The target is a sulfurtransferase TusA family protein from an Armatimonadota bacterium.

Target sequence: MTEIKADASLDCKGLLCPKPMVEMFKKMRGLIPGQILEVLSDDELAKKNIPDWCTKTGNEYLGFTEENKLLRFFVKKRA

Starting minibinder: SLSEREIRRRIREYERLMREIRAYAKFDPEFVRIAKWVWRRHFEEARRRGLPREIRNAIETAIDALDDLEREAEAAAAAAGGGSGSQ

Folding the sequences together gives this model.
């Protein structure tokens, strides 16, 4: 099994839209290009919202894992 | 179906988030543009899910505020950077 190592983590469990994507933008401001942010979520809408956010902001979407209703998304800071 | 208490709680969270966004707007015009995109997306999701009218109205109020904030941020950026390219 291959695991992506994240440089930072943002816990969005229990947060209501639209707060997670606003927090993602704020968190990414503290990263340098190439660093990876892990986003934790319990919201199925994140499966669509986070990839679309990456497209909108120019950051690289690396995928997600799901275990027991916990979603872990990985996003790479653009160059 | 959301209770009135849950509706009021969500509206208060929106108001709190909008205060945070306003604080960031002075430092990052792109942040305002992204925030507006995020809120518009949230409105469409709220519509599809049939969320209460009070929630949808609060989201529209936030979007209207972001429209104003974006115009303010763009005007400030233009004033600060209007002396481009002289050579």
């Amino acid at each position: 099994m291959t695991e992506i190592k994240a440089d930072a983590s943002l816990d969005c469990k229990g947060l209501l839209c639209p707060k997670p994507m606003v927090e993602m933008f704020k968190k990414m401001r503290g990263l340098i290009p190439g660093q990876i942010l892990e986003v934790l979520s319990d919201d199925e809408l994140a499966k669509k919202n986070i990839p679309d956010w990456c497209t909108k902001t120019g950051n690289e979407y690396l995928g997600f894992t799901e275990e027991n209703k916990l979603l872990r998304f990985f996003v790479k800071k653009r160059a | 179906s959301l209770s009135e208490r849950e509706i009021r709680r969500r509206i208060r969270e929106y108001e709190r988030l909008m205060r945070e966004i306003r604080a960031y707007a002075k430092f990052d015009p792109e942040f305002v543009r992204i925030a507006k995109w995020v809120w518009r997306r949230h409105f469409e999701e709220a519509r599809r899910r049939g969320l209460p009218r009070e929630i949808r109205n609060a989201i529209e109020t936030a979007i209207d505020a972001l429209d104003d904030l974006e115009r303010e941020a763009e005007a400030a950026a233009a004033a600060a950077g209007g002396g481009s390219g002289s050579q």

Every structure and outcome here comes from computation, not from laboratory measurement.

Q: What is the predicted effect of swapping the binder's leucine 17 to phenylalanine and phenylalanine 31 to tryptophan?

A: Greatly reduced binding, so the starting design remains the running best. Leu17 rests against the target's Pro18, Lys19 and Val22, while Phe17 misses Val22. Trp31 keeps the same target neighbours, Val22, Phe25 and Lys26. The larger rings may fit poorly, but neither swap can be blamed alone.

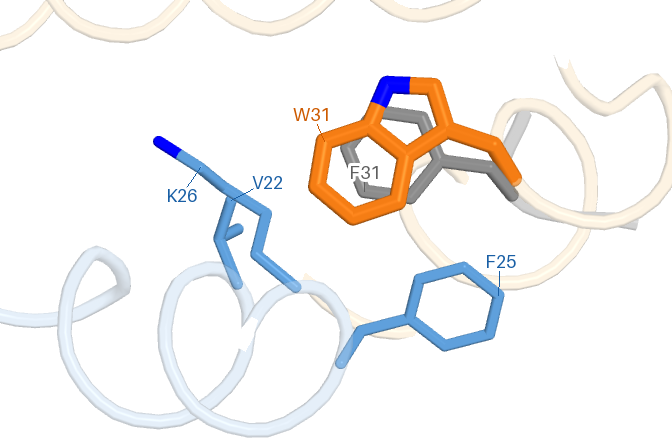
Phenylalanine 31 to tryptophan beside the target's Val22, Phe25 and Lys26, with the old side chain gray, the new one orange and target residues blue. In every panel, a dashed line is a polar contact in that particular model; the description keeps to bonds found in a majority of the models.

Q: Up, down or flat: predicted binding after arginine 33 to lysine?

A: About flat, and Arg33 stays. This residue in the binder's second helix lies near the target's Lys56, another positive charge. Lys33 makes no lasting contact, and escaping that possible repulsion brings no evident benefit.

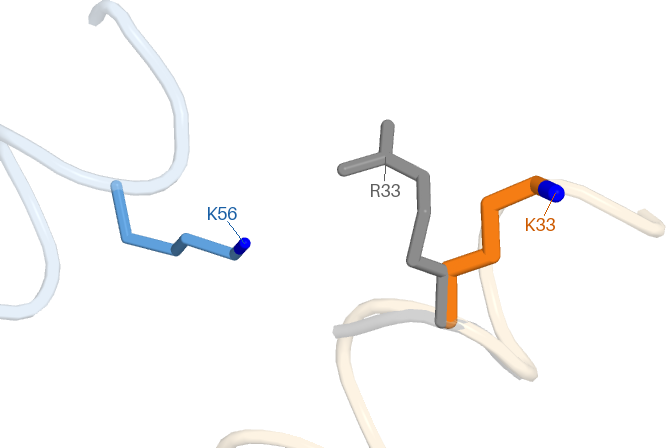
Arginine 33 to lysine, with the target's Lys56.

Q: Could you tell me whether arginine 49 to lysine loses or gains predicted affinity?

A: Essentially neither, so the running best stands. Both side chains lean on the target's Leu45, and their long hydrocarbon stems probably serve equally well.

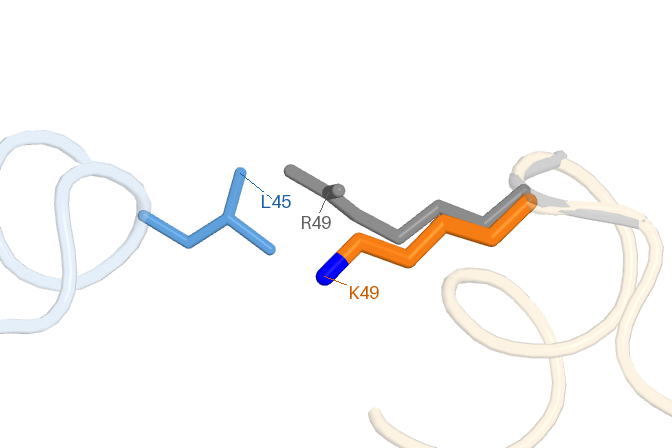
Arginine 49 to lysine, with the target's Leu45.

Q: How is the arginine 41 to aspartate mutant expected to bind?

A: More weakly, and it is set aside. From the binder's second helix, Arg41 hydrogen-bonds to the target's Asn49 and forms a salt bridge with Asp52, despite the like charge of Lys48 nearby. Asp41 only grazes Lys48 and Asn49, and the binder's Glu45 also loses its hydrogen bond to Asn49. Aspartate seems too short, and its charge ill suited to Asp52.

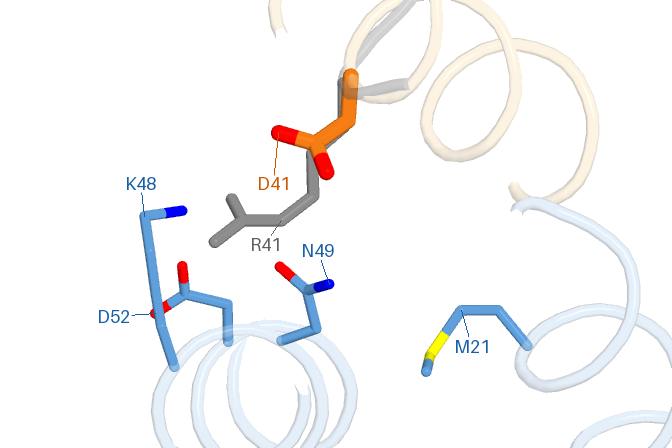
Arginine 41 to aspartate, with the target's Met21, Lys48, Asn49 and Asp52.

Q: Does isoleucine 21 to tryptophan send predicted binding up, down or nowhere?

A: Down, so Ile21 stays. It sits in the binder's first helix against the target's Val22. Tryptophan reaches Pro18 as well, but the binder's Leu17 loses touch with Val22. The bulky ring may disturb a snug hydrophobic fit.

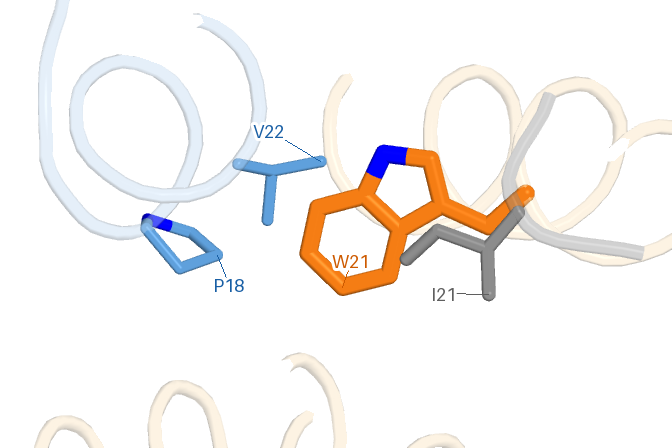
Isoleucine 21 to tryptophan, with the target's Pro18 and Val22.

Q: Is affinity predicted to rise or fall with leucine 17 to alanine plus tyrosine 24 to serine?

A: It falls, and neither swap is kept. Ala17 gives up the target's Pro18 and Val22 and only brushes Lys19. Tyr24 lies against the target's Lys26, whereas Ser24 makes a backbone hydrogen bond to Arg29 instead. Lost packing is a plausible cost, though the two swaps' shares are unknown.

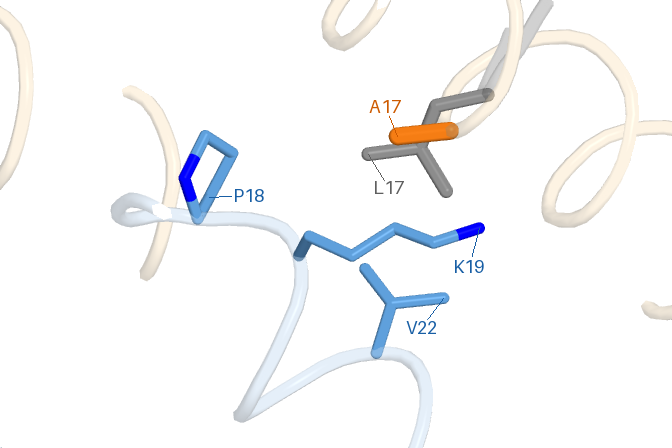
Leucine 17 to alanine, with the target's Pro18, Lys19 and Val22.

Q: What does histidine 42 to isoleucine do to modelled binding?

A: It reduces it, so His42 stays. Both residues touch Cys17 and Pro18 in a target loop, but only histidine hydrogen-bonds to the Cys17 backbone. The binder's Glu45 also loses its bond to the target's Asn49. A branched side chain may suit this loop less well than a flat ring.

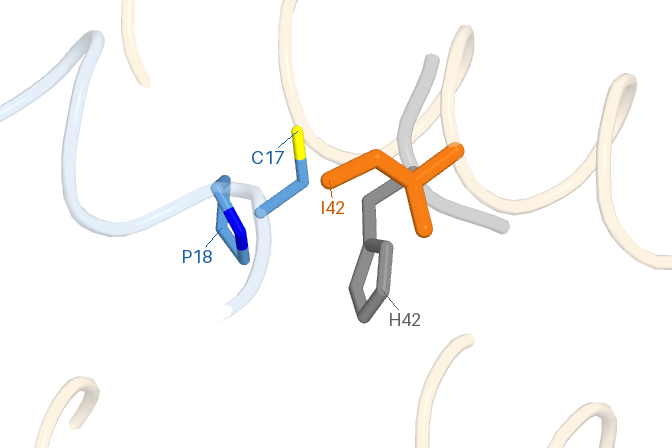
Histidine 42 to isoleucine, with the target's Cys17 and Pro18.

Q: Up, down or flat for predicted binding after glutamate 20 to histidine and phenylalanine 31 to tryptophan?

A: Down, and both are dropped. Glu20, though near the target's acidic Glu23, forms salt bridges with Lys19 and Lys26. His20 forms neither and hardly reaches Lys26. Trp31 again keeps phenylalanine's partners. The missing bridges could explain the loss, but tryptophan may contribute.

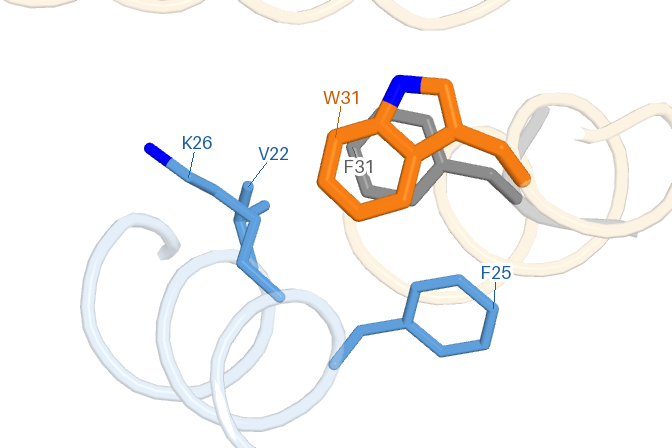
Phenylalanine 31 to tryptophan, with the target's Val22, Phe25 and Lys26.

Q: Would arginine 41 to tyrosine be expected to lose or gain affinity?

A: It gains predicted affinity and becomes the running best. Tyr41 gives up the salt bridge but hydrogen-bonds to both Asn49 and Asp52 of the target. It also packs against the target's Met21, as the binder's Trp37 now does. Tyrosine probably suits this mixed surface by offering a nonpolar ring and a polar tip, with no positive charge near the target's Lys48.

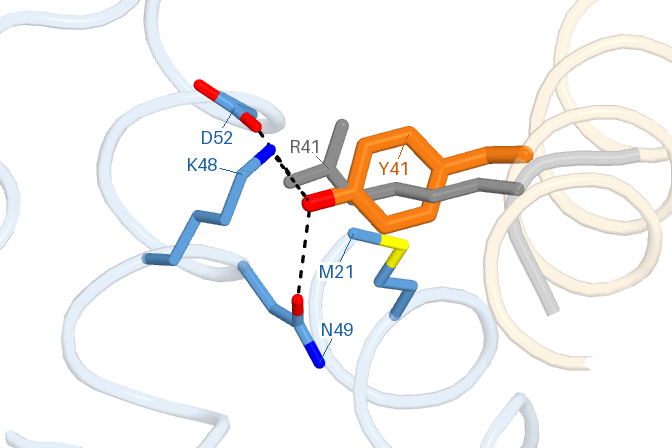
Arginine 41 to tyrosine, with the target's Met21, Lys48, Asn49 and Asp52.

Q: What is the predicted consequence of isoleucine 21 to phenylalanine with glutamate 30 to threonine?

A: Much weaker binding, so neither is adopted. Phe21 holds no steady contact, and the target's Val22 loses the binder's Leu17 too. Position 30 merely trades a faint touch on the target's Arg29 for one on Phe25. The tryptophan result makes bulk at 21 the likelier cause, without proving it.

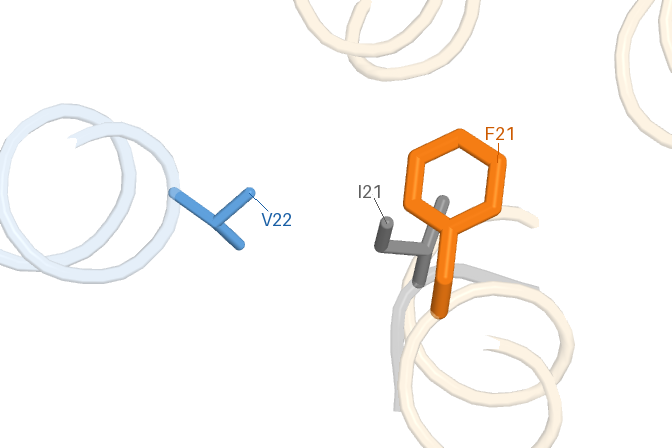
Isoleucine 21 to phenylalanine, with the target's Val22.

Q: Which way does modelled binding move after leucine 17 to isoleucine and isoleucine 21 to glutamate?

A: Down, leaving the running best unchanged. Ile17 keeps the target's Pro18 and Lys19 but loses Val22. Glu21 still touches Val22, putting a charge beside a nonpolar side chain. Either change could be costly.

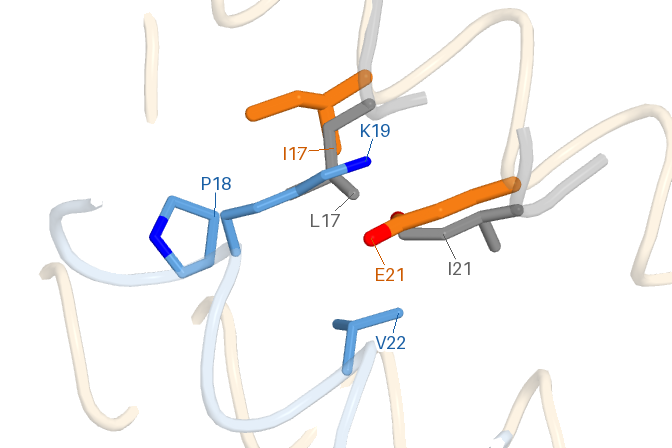
Leucine 17 to isoleucine and isoleucine 21 to glutamate, with the target's Pro18, Lys19 and Val22.

Q: Could you say whether isoleucine 34 to phenylalanine plus arginine 49 to methionine loses or gains predicted affinity?

A: It gains, and both swaps join Tyr41 in the new running best. Ile34 touches only the target's Phe25, while Phe34 spans Phe25, Trp53 and Thr57. Met49 keeps the contact with the target's Leu45, now without a charge. The binder's Tyr24 and Phe31 also engage the target's Arg29, though Trp37 leaves Trp53. Broader aromatic packing is an appealing explanation, but the credit belongs to the pair.

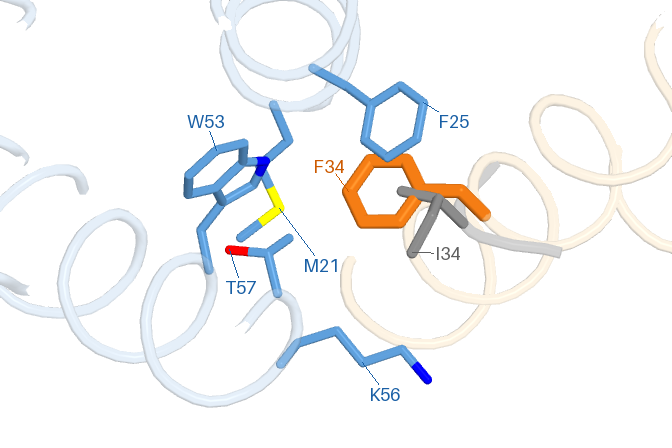
Isoleucine 34 to phenylalanine, with the target's Met21, Phe25, Trp53, Lys56 and Thr57.

Q: How does histidine 42 to phenylalanine affect predicted binding?

A: Hardly at all, so His42 remains. Both rings lie against the target's Cys17 and Pro18, and histidine has no backbone hydrogen bond in this running best. The binder's Glu45 trades its bond to the target's Asn49 for a salt bridge with Lys48. Set beside the isoleucine mutant, this suggests that ring shape matters more than polarity.

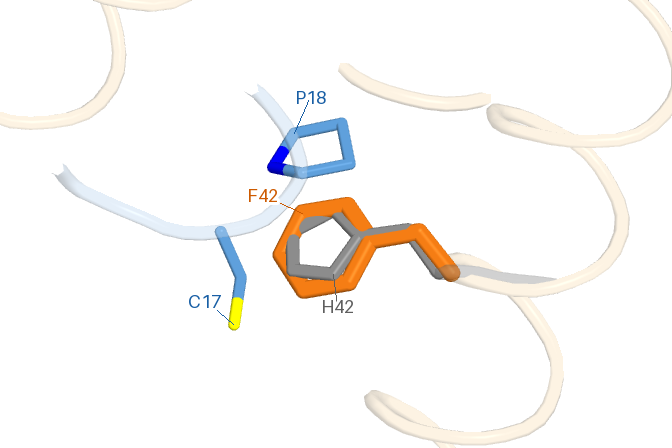
Histidine 42 to phenylalanine, with the target's Cys17 and Pro18.

Q: Up, down or flat: expected binding after isoleucine 21 to valine and valine 38 to glutamate?

A: Down, and neither carries forward. Val21 still meets the target's Val22, and Glu38 keeps valine's partners, Pro18 and Met21. The binder's Tyr24 and Phe31 let go of the target's Arg29. Placing a charge on a hydrophobic patch may be the problem, though the smaller Val21 could also matter.

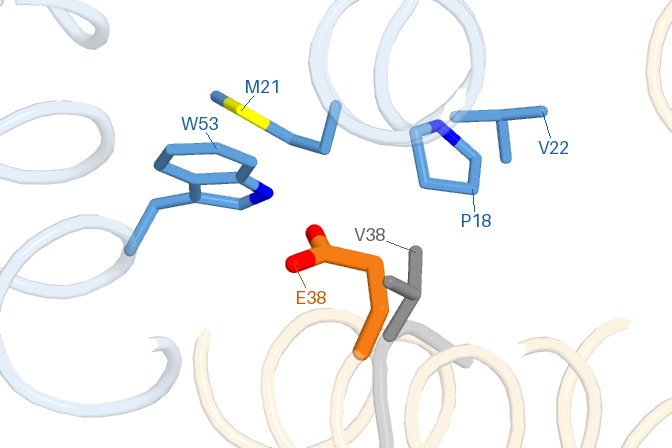
Valine 38 to glutamate, with the target's Pro18, Met21, Val22 and Trp53.

Q: Is the mutant with tyrosine 14 to arginine and arginine 48 to leucine predicted to lose or gain affinity?

A: It loses heavily and is discarded. Tyr14, in the binder's first helix, packs against the target's Pro18, whereas Arg14 only skims Cys17. The binder's Arg48 scarcely touches the target's Lys48, and Leu48 has no stable partner. Aromatic rings pack well on proline, so losing tyrosine is the likelier cause.

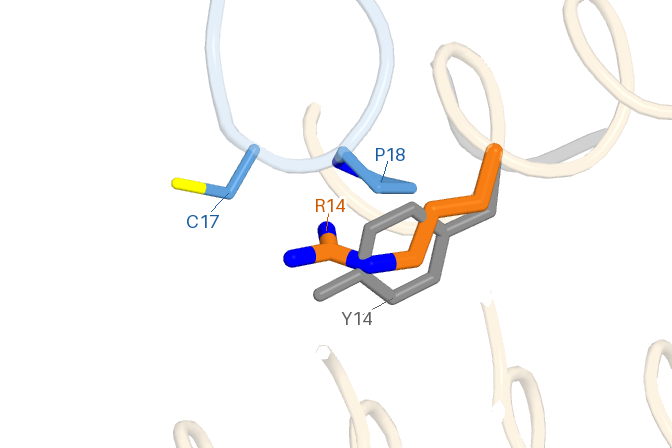
Tyrosine 14 to arginine, with the target's Cys17 and Pro18.

Q: What happens to predicted binding with isoleucine 21 to phenylalanine and tyrosine 41 to arginine?

A: It drops sharply, and the running best holds. Phe21 touches the target's Val22 this time, but the binder's Leu17 again loses it. Arg41 restores the salt bridge with the target's Asp52, gives up tyrosine's hydrogen bond to it and returns a positive charge near Lys48. Earlier mutants suggest that both swaps hurt.

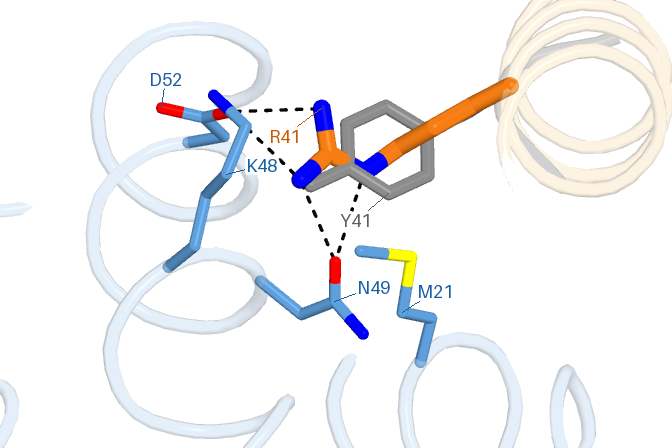
Tyrosine 41 to arginine, with the target's Met21, Lys48, Asn49 and Asp52.

Q: Does predicted binding go up, go down or stay flat after arginine 48 to leucine alone?

A: It stays roughly flat, and the swap is not kept. Only a marginal contact with the target's Lys48 disappears at this position. That points to tyrosine 14 to arginine as the main source of the earlier double mutant's large loss.

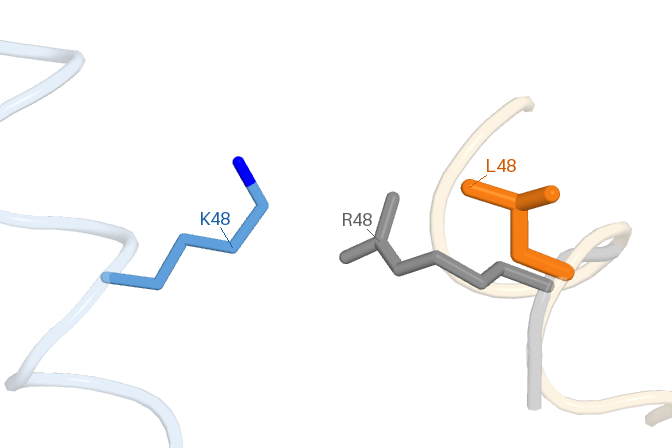
Arginine 48 to leucine, with the target's Lys48.

The best design overall carries Phe34, Tyr41 and Met49. It is predicted to bind far better than the start, with a confidently modelled interface.

Final sequence: SLSEREIRRRIREYERLMREIRAYAKFDPEFVRFAKWVWRYHFEEARRMGLPREIRNAIETAIDALDDLEREAEAAAAAAGGGSGSQ

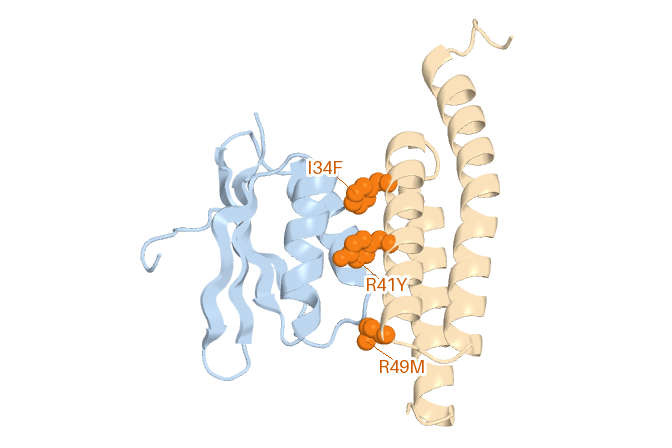
The whole final complex, with the target pale blue, the binder pale orange and side chains that differ from the start as orange spheres.

Q: What does this target want from a binder?

A: The predictions favor close hydrophobic packing over the target's Pro18, Met21, Val22 and Phe25. On the binder's first helix, that means Tyr14 against the proline and the medium-sized aliphatic Leu17 and Ile21 around Val22. On the second, it means Phe31, Trp37, a nonpolar Val38 and a flat ring at 42. Tyr41, which bonds to the target's Asn49 and Asp52 while touching Met21, is the clearest single improvement. Phe34 and Met49 are favored as a pair, and the binder's 33 and 48 tolerate the swaps tried.

The predictions argue against a bulky ring at 21, aspartate at 41, isoleucine at 42 and arginine at 14. Less certainly, since these swaps come only in pairs, they discourage replacing Leu17, Glu20 or Tyr24, putting tryptophan at 31, and adding a negative charge at 21 or 38.